# Side-chain choices for a minibinder against a Streptomyces carrier domain

The target is a carrier domain-containing protein from Streptomyces, and the sequence used here may be just one domain of it. The site combines a helical face, where leucines and a valine lie among polar residues, with a neighbouring stretch of loop and helix bearing hydrophobic and acidic side chains.

Target sequence: MSLTVTEADPRLIRNGCPFREAVRTPLERSEITEKVRKNVGALLNSPTDFPETDLLSAHGLDSLTSVQLTLYLEDEFGVLFEDDELSIENFATLESIVGLLDKKVEE

Starting minibinder: PSPRRLREIERAAEAMSRELKALVKERGITTPEELKDAMLEIARKHHPEVVARVRATVDELIKDHPGITVRQLERGFWLIIAGLLQ

Computed backbone of the complex, before any changes:
């Protein structure tokens, strides 16, 4: 038994709309995750296919690369992190970073 | 590191960051190099064993990110200290 929930706007036709428009939609969470993994991977010089819940420090993120990550993410997403957003909890894992960015991008 | 050790590191990084913020205001620090000097002063006072690594990290940040602002670098101090004390 399953309850079906419509994941997309029921009136939005994705395949039946042939025009190409420069529609600025909010980034999907999966797209944010992909971009964060790219930036972390560049700083670690290694693949980042580990679980989103893993501690980044356990994968080699150090003091220099942590600061560089905040700069890279601000540039990538066009955001500015506030002082109270730079916390151990917010930057401990891919999951927490993506969650923070997901909120900030919608602003 | 143990949960107790991590909490000690967090408290140290927060206290040092508060001290840096106070020095920025008190001295009217407006350049990354002035901020670096204040960071080194605070590091020397509290954890002299990491002063050389703080200097190297900040020097690399300024070199690699010439547009880095005093605000960005100031926020970075917390991350630098937390990382170096682990």
């Amino acid at each position: 038994m399953s309850l079906t929930v419509t994941e997309a706007d029921p009136r939005l036709i994705r395949n039946g709309c042939p025009f190409r428009e420069a529609v600025r939609t909010p980034l999907e969470r999966s797209e944010i995750t992909e971009k964060v993994r790219k930036n972390v991977g560049a700083l670690l010089n290694s693949p980042t296919d580990f679980p989103e819940t893993d501690l980044l420090s356990a994968h080699g993120l150090d003091s220099l690369t942590s600061v560089q990550l905040t700069l890279y993410l601000e540039d990538e997403f066009g955001v500015l992190f506030e002082d109270d957003e730079l916390s151990i909890e917010n930057f401990a894992t891919l999951e927490s970073i993506v969650g923070l960015l997901d909120k900030k991008v919608e602003e | 590191p143990s949960p107790r050790r991590l909490r000690e590191i967090e408290r140290a990084a927060e206290a040092m960051s508060r001290e840096l913020k106070a020095l920025v205001k008190e001295r009217g620090i407006t350049t990354p190099e002035e901020l670096k000097d204040a960071m080194l002063e605070i590091a020397r006072k509290h954890h002299p064993e990491v002063v050389a690594r703080v200097r190297a990290t900040v020097d690399e940040l300024i070199k690699d990110h010439p547009g880095i602002t005093v605000r960005q670098l100031e926020r970075g101090f917390w991350l630098i200290i937390a990382g170096l004390l682990q």

All structures and changes in binding described here are predictions, with no measurement behind them. Each design is made from the running best and compared with it. Substitutions are always in the binder, and target residues are marked as such.

## Helices 3 and 4 along the target's helical face

Design 1, R75K in helix 4, is predicted to boost binding. Like the arginine, Lys75 forms a salt bridge with target Glu74, hydrogen-bonds to the backbone of target Phe81 and rests against target Leu86. A positive charge suits this acidic neighbourhood, but the unchanged contacts don't explain the gain. R75K is carried forward.

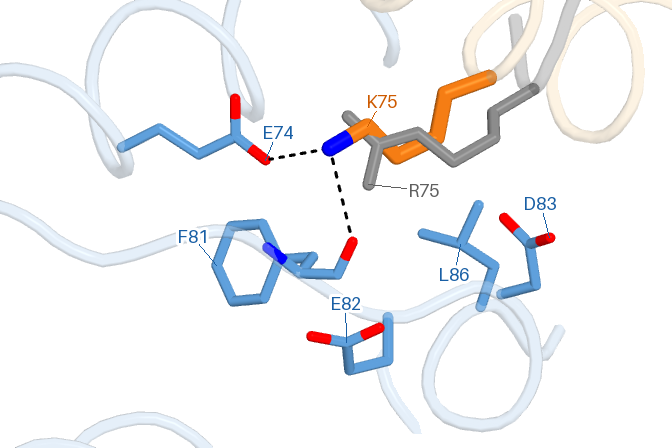
R75K beside target Glu74, Phe81 and Leu86, with the old side chain gray, the new one orange and target residues blue. In every panel, a dashed line is a polar contact in that particular model; only those that persist from model to model count as bonds in the text.

Design 2 combines E60Q+K63E+Q72R across helices 3 and 4 and is predicted to be strongly deleterious. Position 60 loses its contact with target Leu64, while 63 has no stable partner either way. Gln72 lay against target Leu71; arginine adds a hydrogen bond to that residue's backbone, reaches target Leu80 and pairs with target Glu74 and Asp75. These extra contacts look attractive, yet they don't rescue the combination.

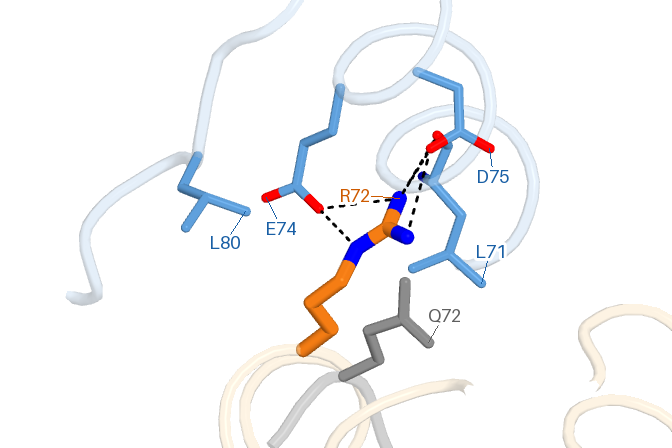
Q72R with target Leu71, Glu74, Asp75 and Leu80.

For design 3, D64R in helix 3, the predicted effect is beneficial. The aspartate only grazed target Gln68, whereas arginine hydrogen-bonds to it. Longer reach or removal of a negative charge near an acidic target may help. D64R joins the running best.

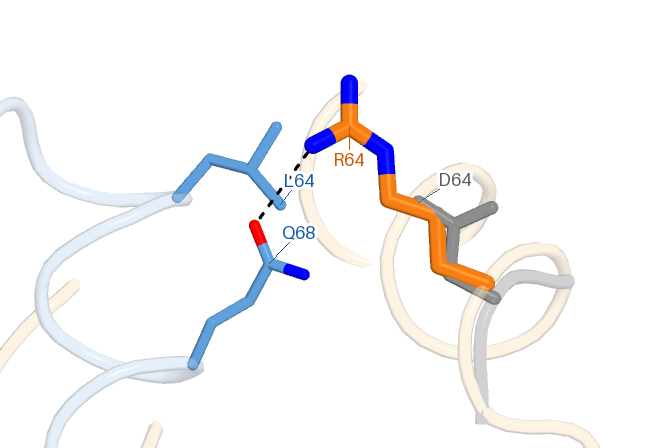
D64R near target Leu64 and Gln68.

Design 4, K21R+L61V+H65F, is predicted to diminish binding sharply. In helix 1, Arg21 preserves the salt bridge to target Asp83, and in helix 3, the smaller Val61 still meets target Leu64 and Val67. In the following loop, Phe65 covers target Gln68, Leu71 and Tyr72 as histidine did, but cannot supply its hydrogen bond to that glutamine. The lost bond or looser packing at 61 could be responsible, though neither is isolated.

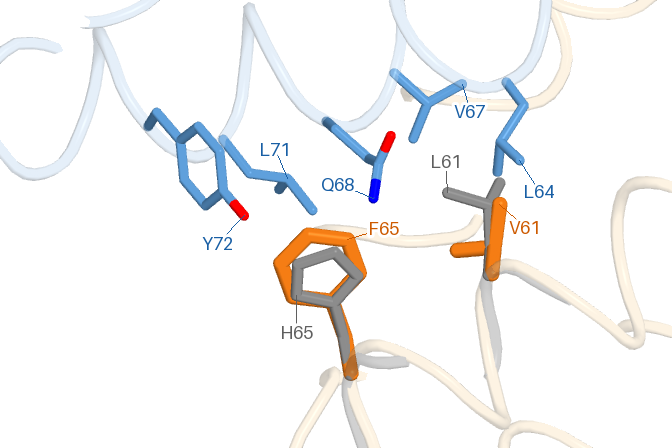
H65F and L61V facing target Leu64, Val67, Gln68, Leu71 and Tyr72.

## The patch around target Ile88 and the interface rim

Design 5 introduces E10Q+E60Q+W78F and is predicted to boost binding. In helix 1, Gln10 retains a hydrogen bond to the backbone of target Ile88, and its packing shifts from that residue to target Ser87. Gln60 stays on target Leu64, and Phe78 in helix 4 spans target Leu86, Ser87 and Ile88 as tryptophan did. Shedding two negative charges may help, as may the smaller ring, but credit can't be divided. All three are kept, including E60Q, which was also part of design 2.

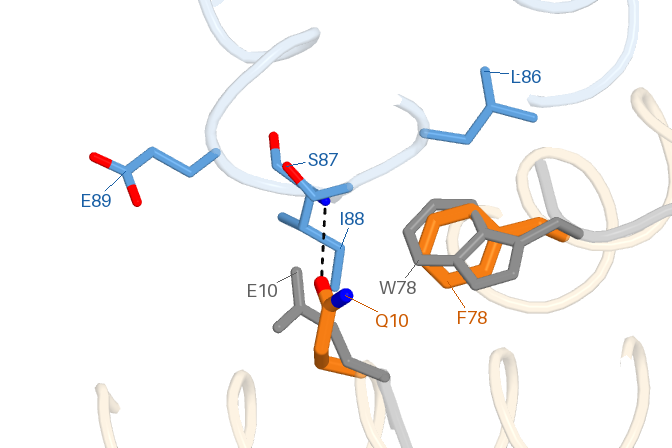
W78F and E10Q alongside target Leu86, Ser87 and Ile88.

R71K, in helix 4, is predicted to be neutral in design 6. Arginine only brushed target Leu80 and lysine finds no lasting partner, so little is at stake. Arg71 stays.

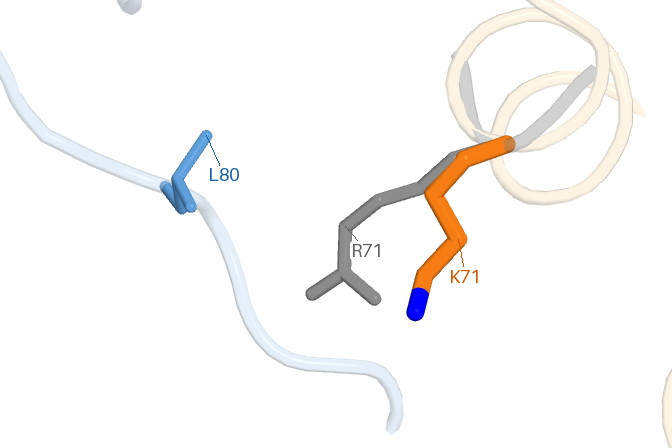
R71K near target Leu80.

Design 7, L6M+I9T+R64F, leaves predicted binding essentially unchanged and is not kept. In helix 1, Met6 makes fuller contact with target Ile88 than leucine did, and Thr9 still touches that residue. Phe64 gives up the hydrogen bond to target Gln68, so either that bond matters little or the other changes compensate.

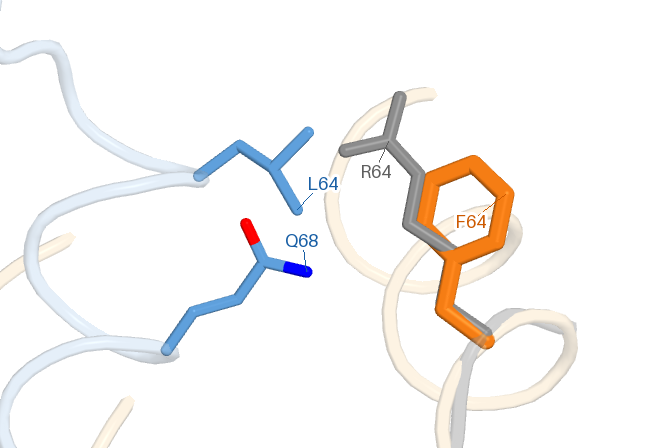
R64F with target Leu64 and Gln68.

## Hydrophobic contacts at target Leu64, Val67 and Leu86

Design 8 makes the single substitution L61F, which is predicted to diminish binding greatly. Leucine sat against target Leu64 and Val67, and the ring extends to target Gln68 and Leu71 as well. Meanwhile, binder His65 loses target Leu71 and Tyr72, and binder Lys75 loses its bond to the target backbone. The likely reading is that phenylalanine is too bulky here and displaces its neighbours.

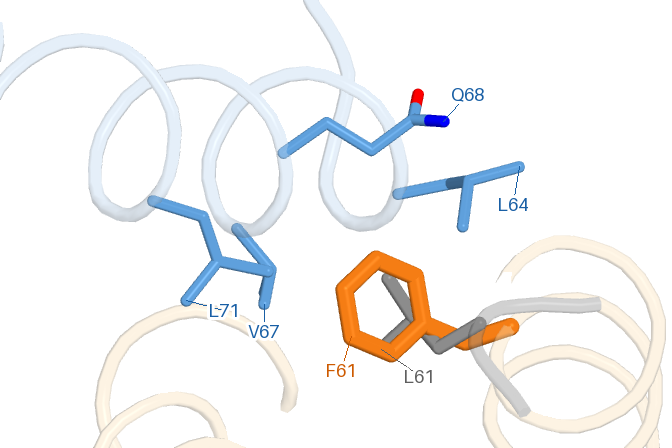
L61F among target Leu64, Val67, Gln68 and Leu71.

With F78H, design 9 is predicted to be deleterious. Where phenylalanine covered target Leu86, Ser87 and Ile88, histidine only skims the first two. Binder Gln10 also lets go of this patch, and binder Leu79 leaves target Val67. A polar ring seems to fit poorly here, with no neighbour making up the loss.

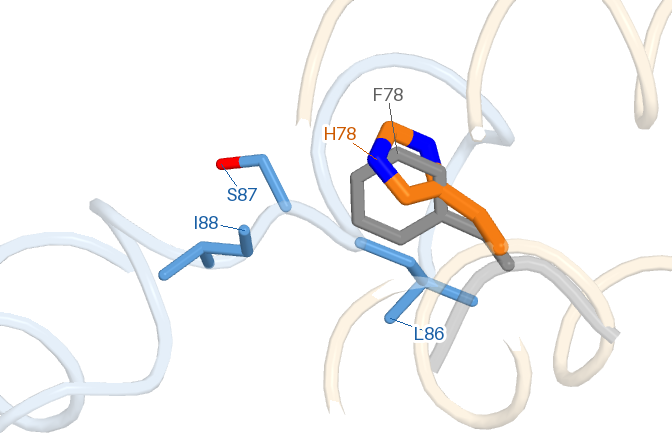
F78H beside target Leu86, Ser87 and Ile88.

The prediction for design 10, I9L+Q60M+I68V, is neutral. Leu9 draws back from target Ile88, Met60 takes over glutamine's contact with target Leu64, and loop residue 68 remains at the fringe of target Leu71. A more hydrophobic residue at 60 brings no evident advantage in this company, and the running best stands.

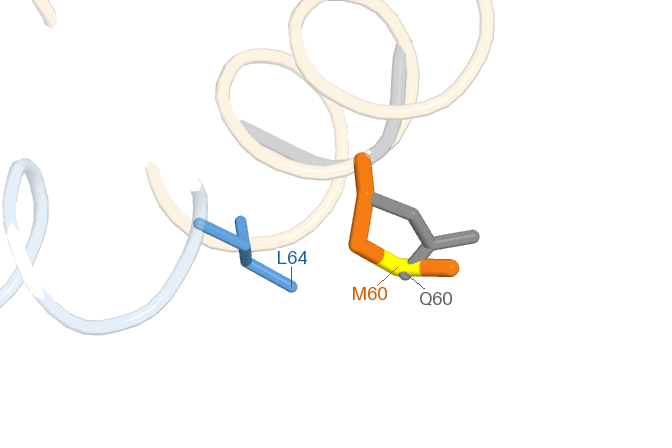
Q60M next to target Leu64.

## Helix 4 and its neighbours

Design 11, K75N+G76I+L84Q, all in helix 4, is predicted to be highly deleterious. Asn75 keeps the backbone hydrogen bond to target Phe81 but loses target Glu74 and Leu86. Ile76 presses against target Val67 and Leu71, where glycine made hardly any contact, and Gln84 loses leucine's hold on target Ser63. Helix 1 also sheds contacts around target Ile88. Bulk at 76 might shift the whole binder, although the substitutions can't be separated.

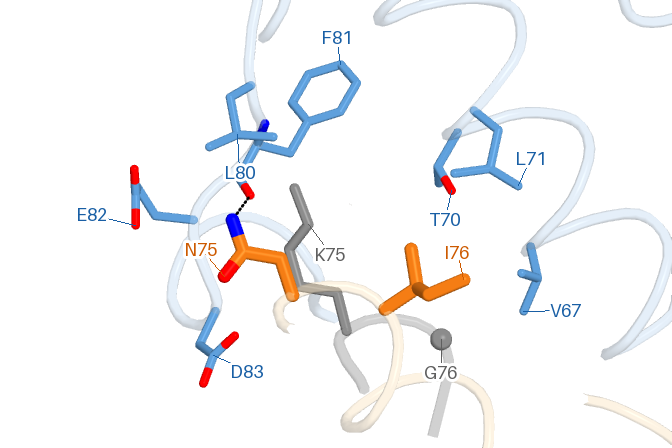
K75N and G76I with target Val67, Thr70, Leu71 and Phe81.

In design 12, R71T has no appreciable effect on predicted binding and is set aside. Threonine drops both the charge and the glancing contact with target Leu80, suggesting that neither contributes much.

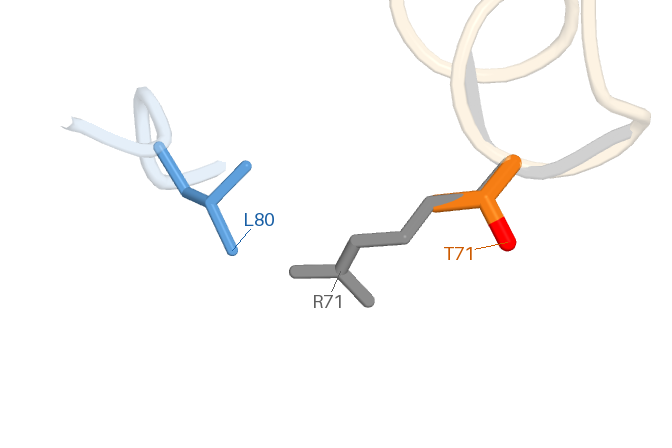
R71T near target Leu80.

Design 13, L84N, is predicted to be neutral too. Leucine lay against target Ser63 and bonded to it through the binder backbone, whereas asparagine scarcely reaches it. Binder Ile80 loses its own backbone bond to that serine, while binder Arg71 gains a salt bridge to target Asp83. The serine contacts appear dispensable or replaceable, and Leu84 is retained.

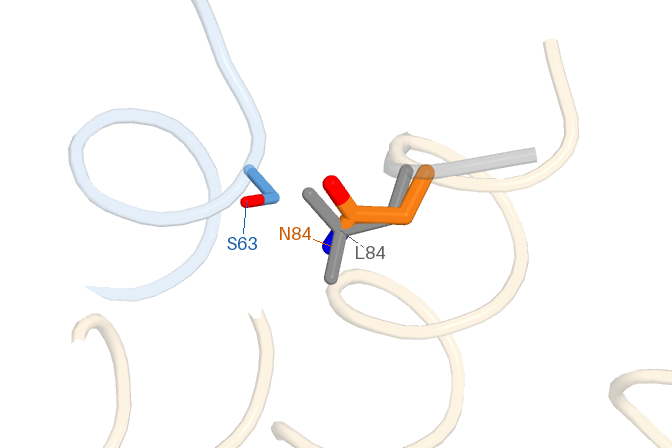
L84N beside target Ser63.

H65L+K75M+G76V, design 14, is predicted to diminish binding substantially. Leu65 loses the hydrogen bond to target Gln68 and most of histidine's packing. Met75 lies along target Thr70, Glu74 and Leu86 without lysine's polar bonds, and Val76 adds bulk against target Val67 and Leu71. Changes at 65 and 76 have each appeared in an earlier large loss, which casts suspicion on both without proving either responsible.

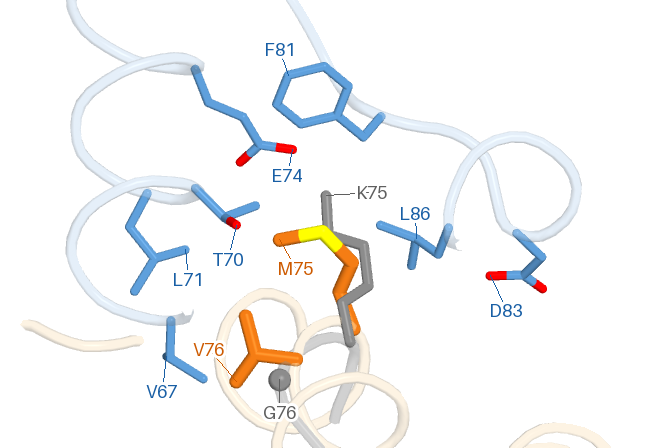
K75M and G76V with target Val67, Thr70, Leu71, Glu74 and Leu86.

Design 15 carries F78P and is predicted to be neutral. Proline abandons nearly all of the ring's packing, keeping a faint touch on target Leu86. However, binder Leu79 moves from target Val67 onto target Leu86 and Ser87, and binder Arg71 pairs with target Asp83. This compensation may be why proline is tolerated while histidine is not. The running best keeps Phe78.

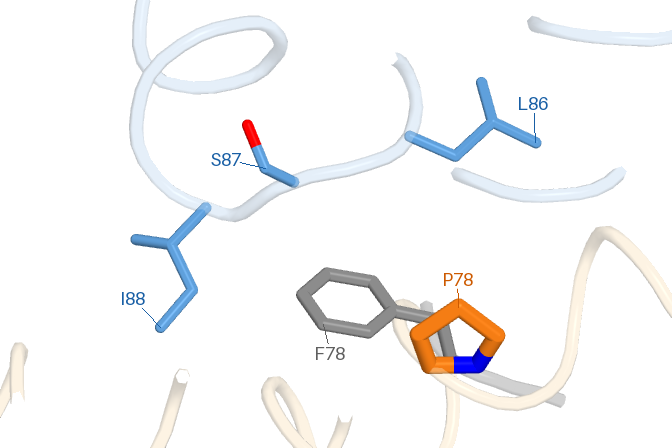
F78P facing target Leu86, Ser87 and Ile88.

Design 16, L61W+K75Y+G83T, is predicted to be severely deleterious. The original residues contacted the target around Val67, around Glu74 and, marginally, at Ser63, respectively. The variant cannot be placed reliably, so its contacts are unknown. Crowding by Trp61 would be consistent with L61F, but that remains an inference.

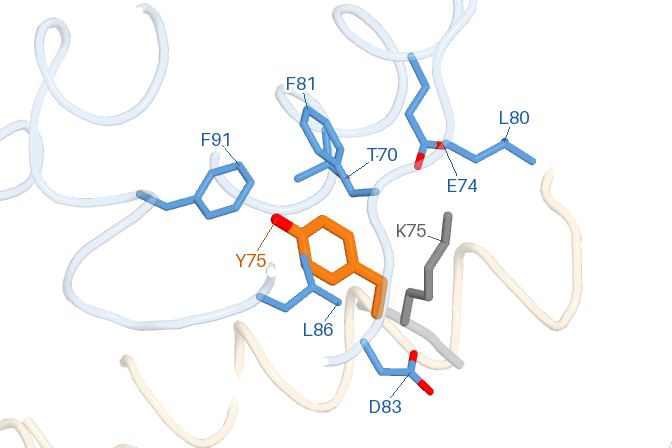
K75Y, overlaid on the earlier design's pose, with target Thr70, Glu74, Phe81 and Leu86.

Reversing a charge with R71D in design 17 is predicted to leave binding about where it was. Aspartate has no persistent target contact in place of arginine's light touch on target Leu80. Positive, uncharged and negative residues thus all fare alike here, and Arg71 remains.

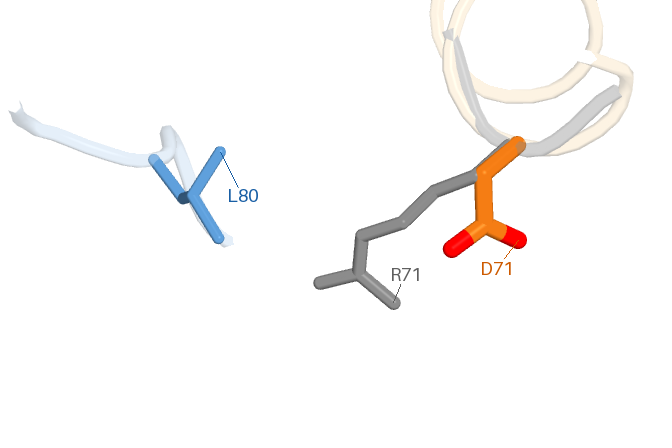
R71D near target Leu80.

For design 18, L79K, the predicted effect is neutral. Lysine keeps leucine's contact with target Val67 and adds target Ser66, Thr70 and Phe91. Its long hydrocarbon stem can probably stand in for leucine, though the wider contact brings no gain and it is not adopted.

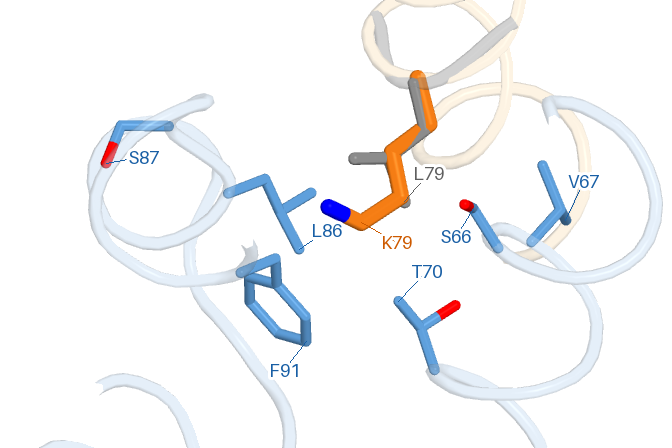
L79K among target Ser66, Val67, Thr70 and Phe91.

Design 19, K75P, is predicted to be neutral and is not carried forward. Proline loses the salt bridge to target Glu74 and the hydrogen bond to target Phe81, and only grazes target Leu86. The contacts don't explain this tolerance, especially as proline often disrupts helices. It does caution against blaming the earlier large losses on removal of Lys75 alone.

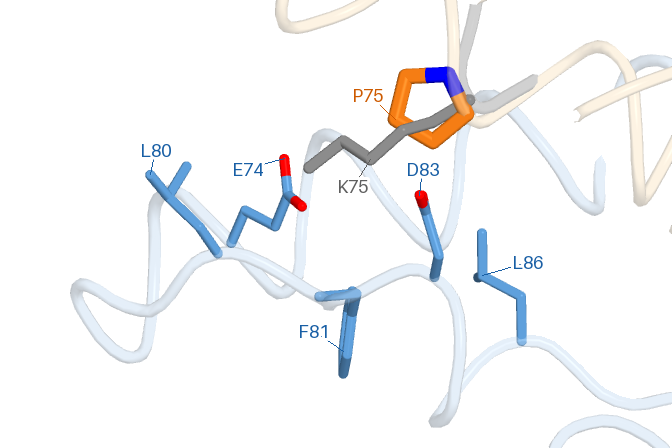
K75P with target Glu74, Phe81 and Leu86.

## The interface as a whole

The overall best is design 5, which carries E10Q+E60Q+D64R+R75K+W78F and is predicted to bind far better than the starting minibinder.

Its sequence: PSPRRLREIQRAAEAMSRELKALVKERGITTPEELKDAMLEIARKHHPEVVARVRATVDQLIKRHPGITVRQLEKGFFLIIAGLLQ

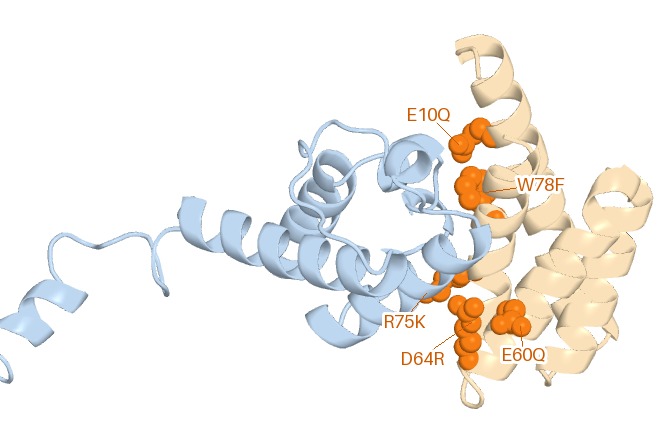
The whole complex, with the target pale blue, the binder pale orange and side chains that differ from the start as orange spheres.

The predictions favor a close, uncrowded fit against target Leu64, Val67, Gln68 and Leu71. The clearest preference is for leucine at binder position 61, where an aromatic ring is best avoided. Histidine at 65, which both packs and hydrogen-bonds, and glycine at 76 are also worth keeping, although that evidence comes only from combined substitutions.

Over target Leu86 to Ile88, the favored arrangement has binder Phe78 alongside Gln10. Histidine at 78 is disfavored, while proline is tolerated, perhaps because a neighbour covers the patch. Lysine is preferred to arginine at binder position 75, and arginine to aspartate at 64, though neither residue's polar bonds appear indispensable. Binder position 71 is permissive, and 79 and 84 each accept a polar replacement. Overall, the predictions favor fewer acidic side chains facing this acidic target and no added bulk against its helical face.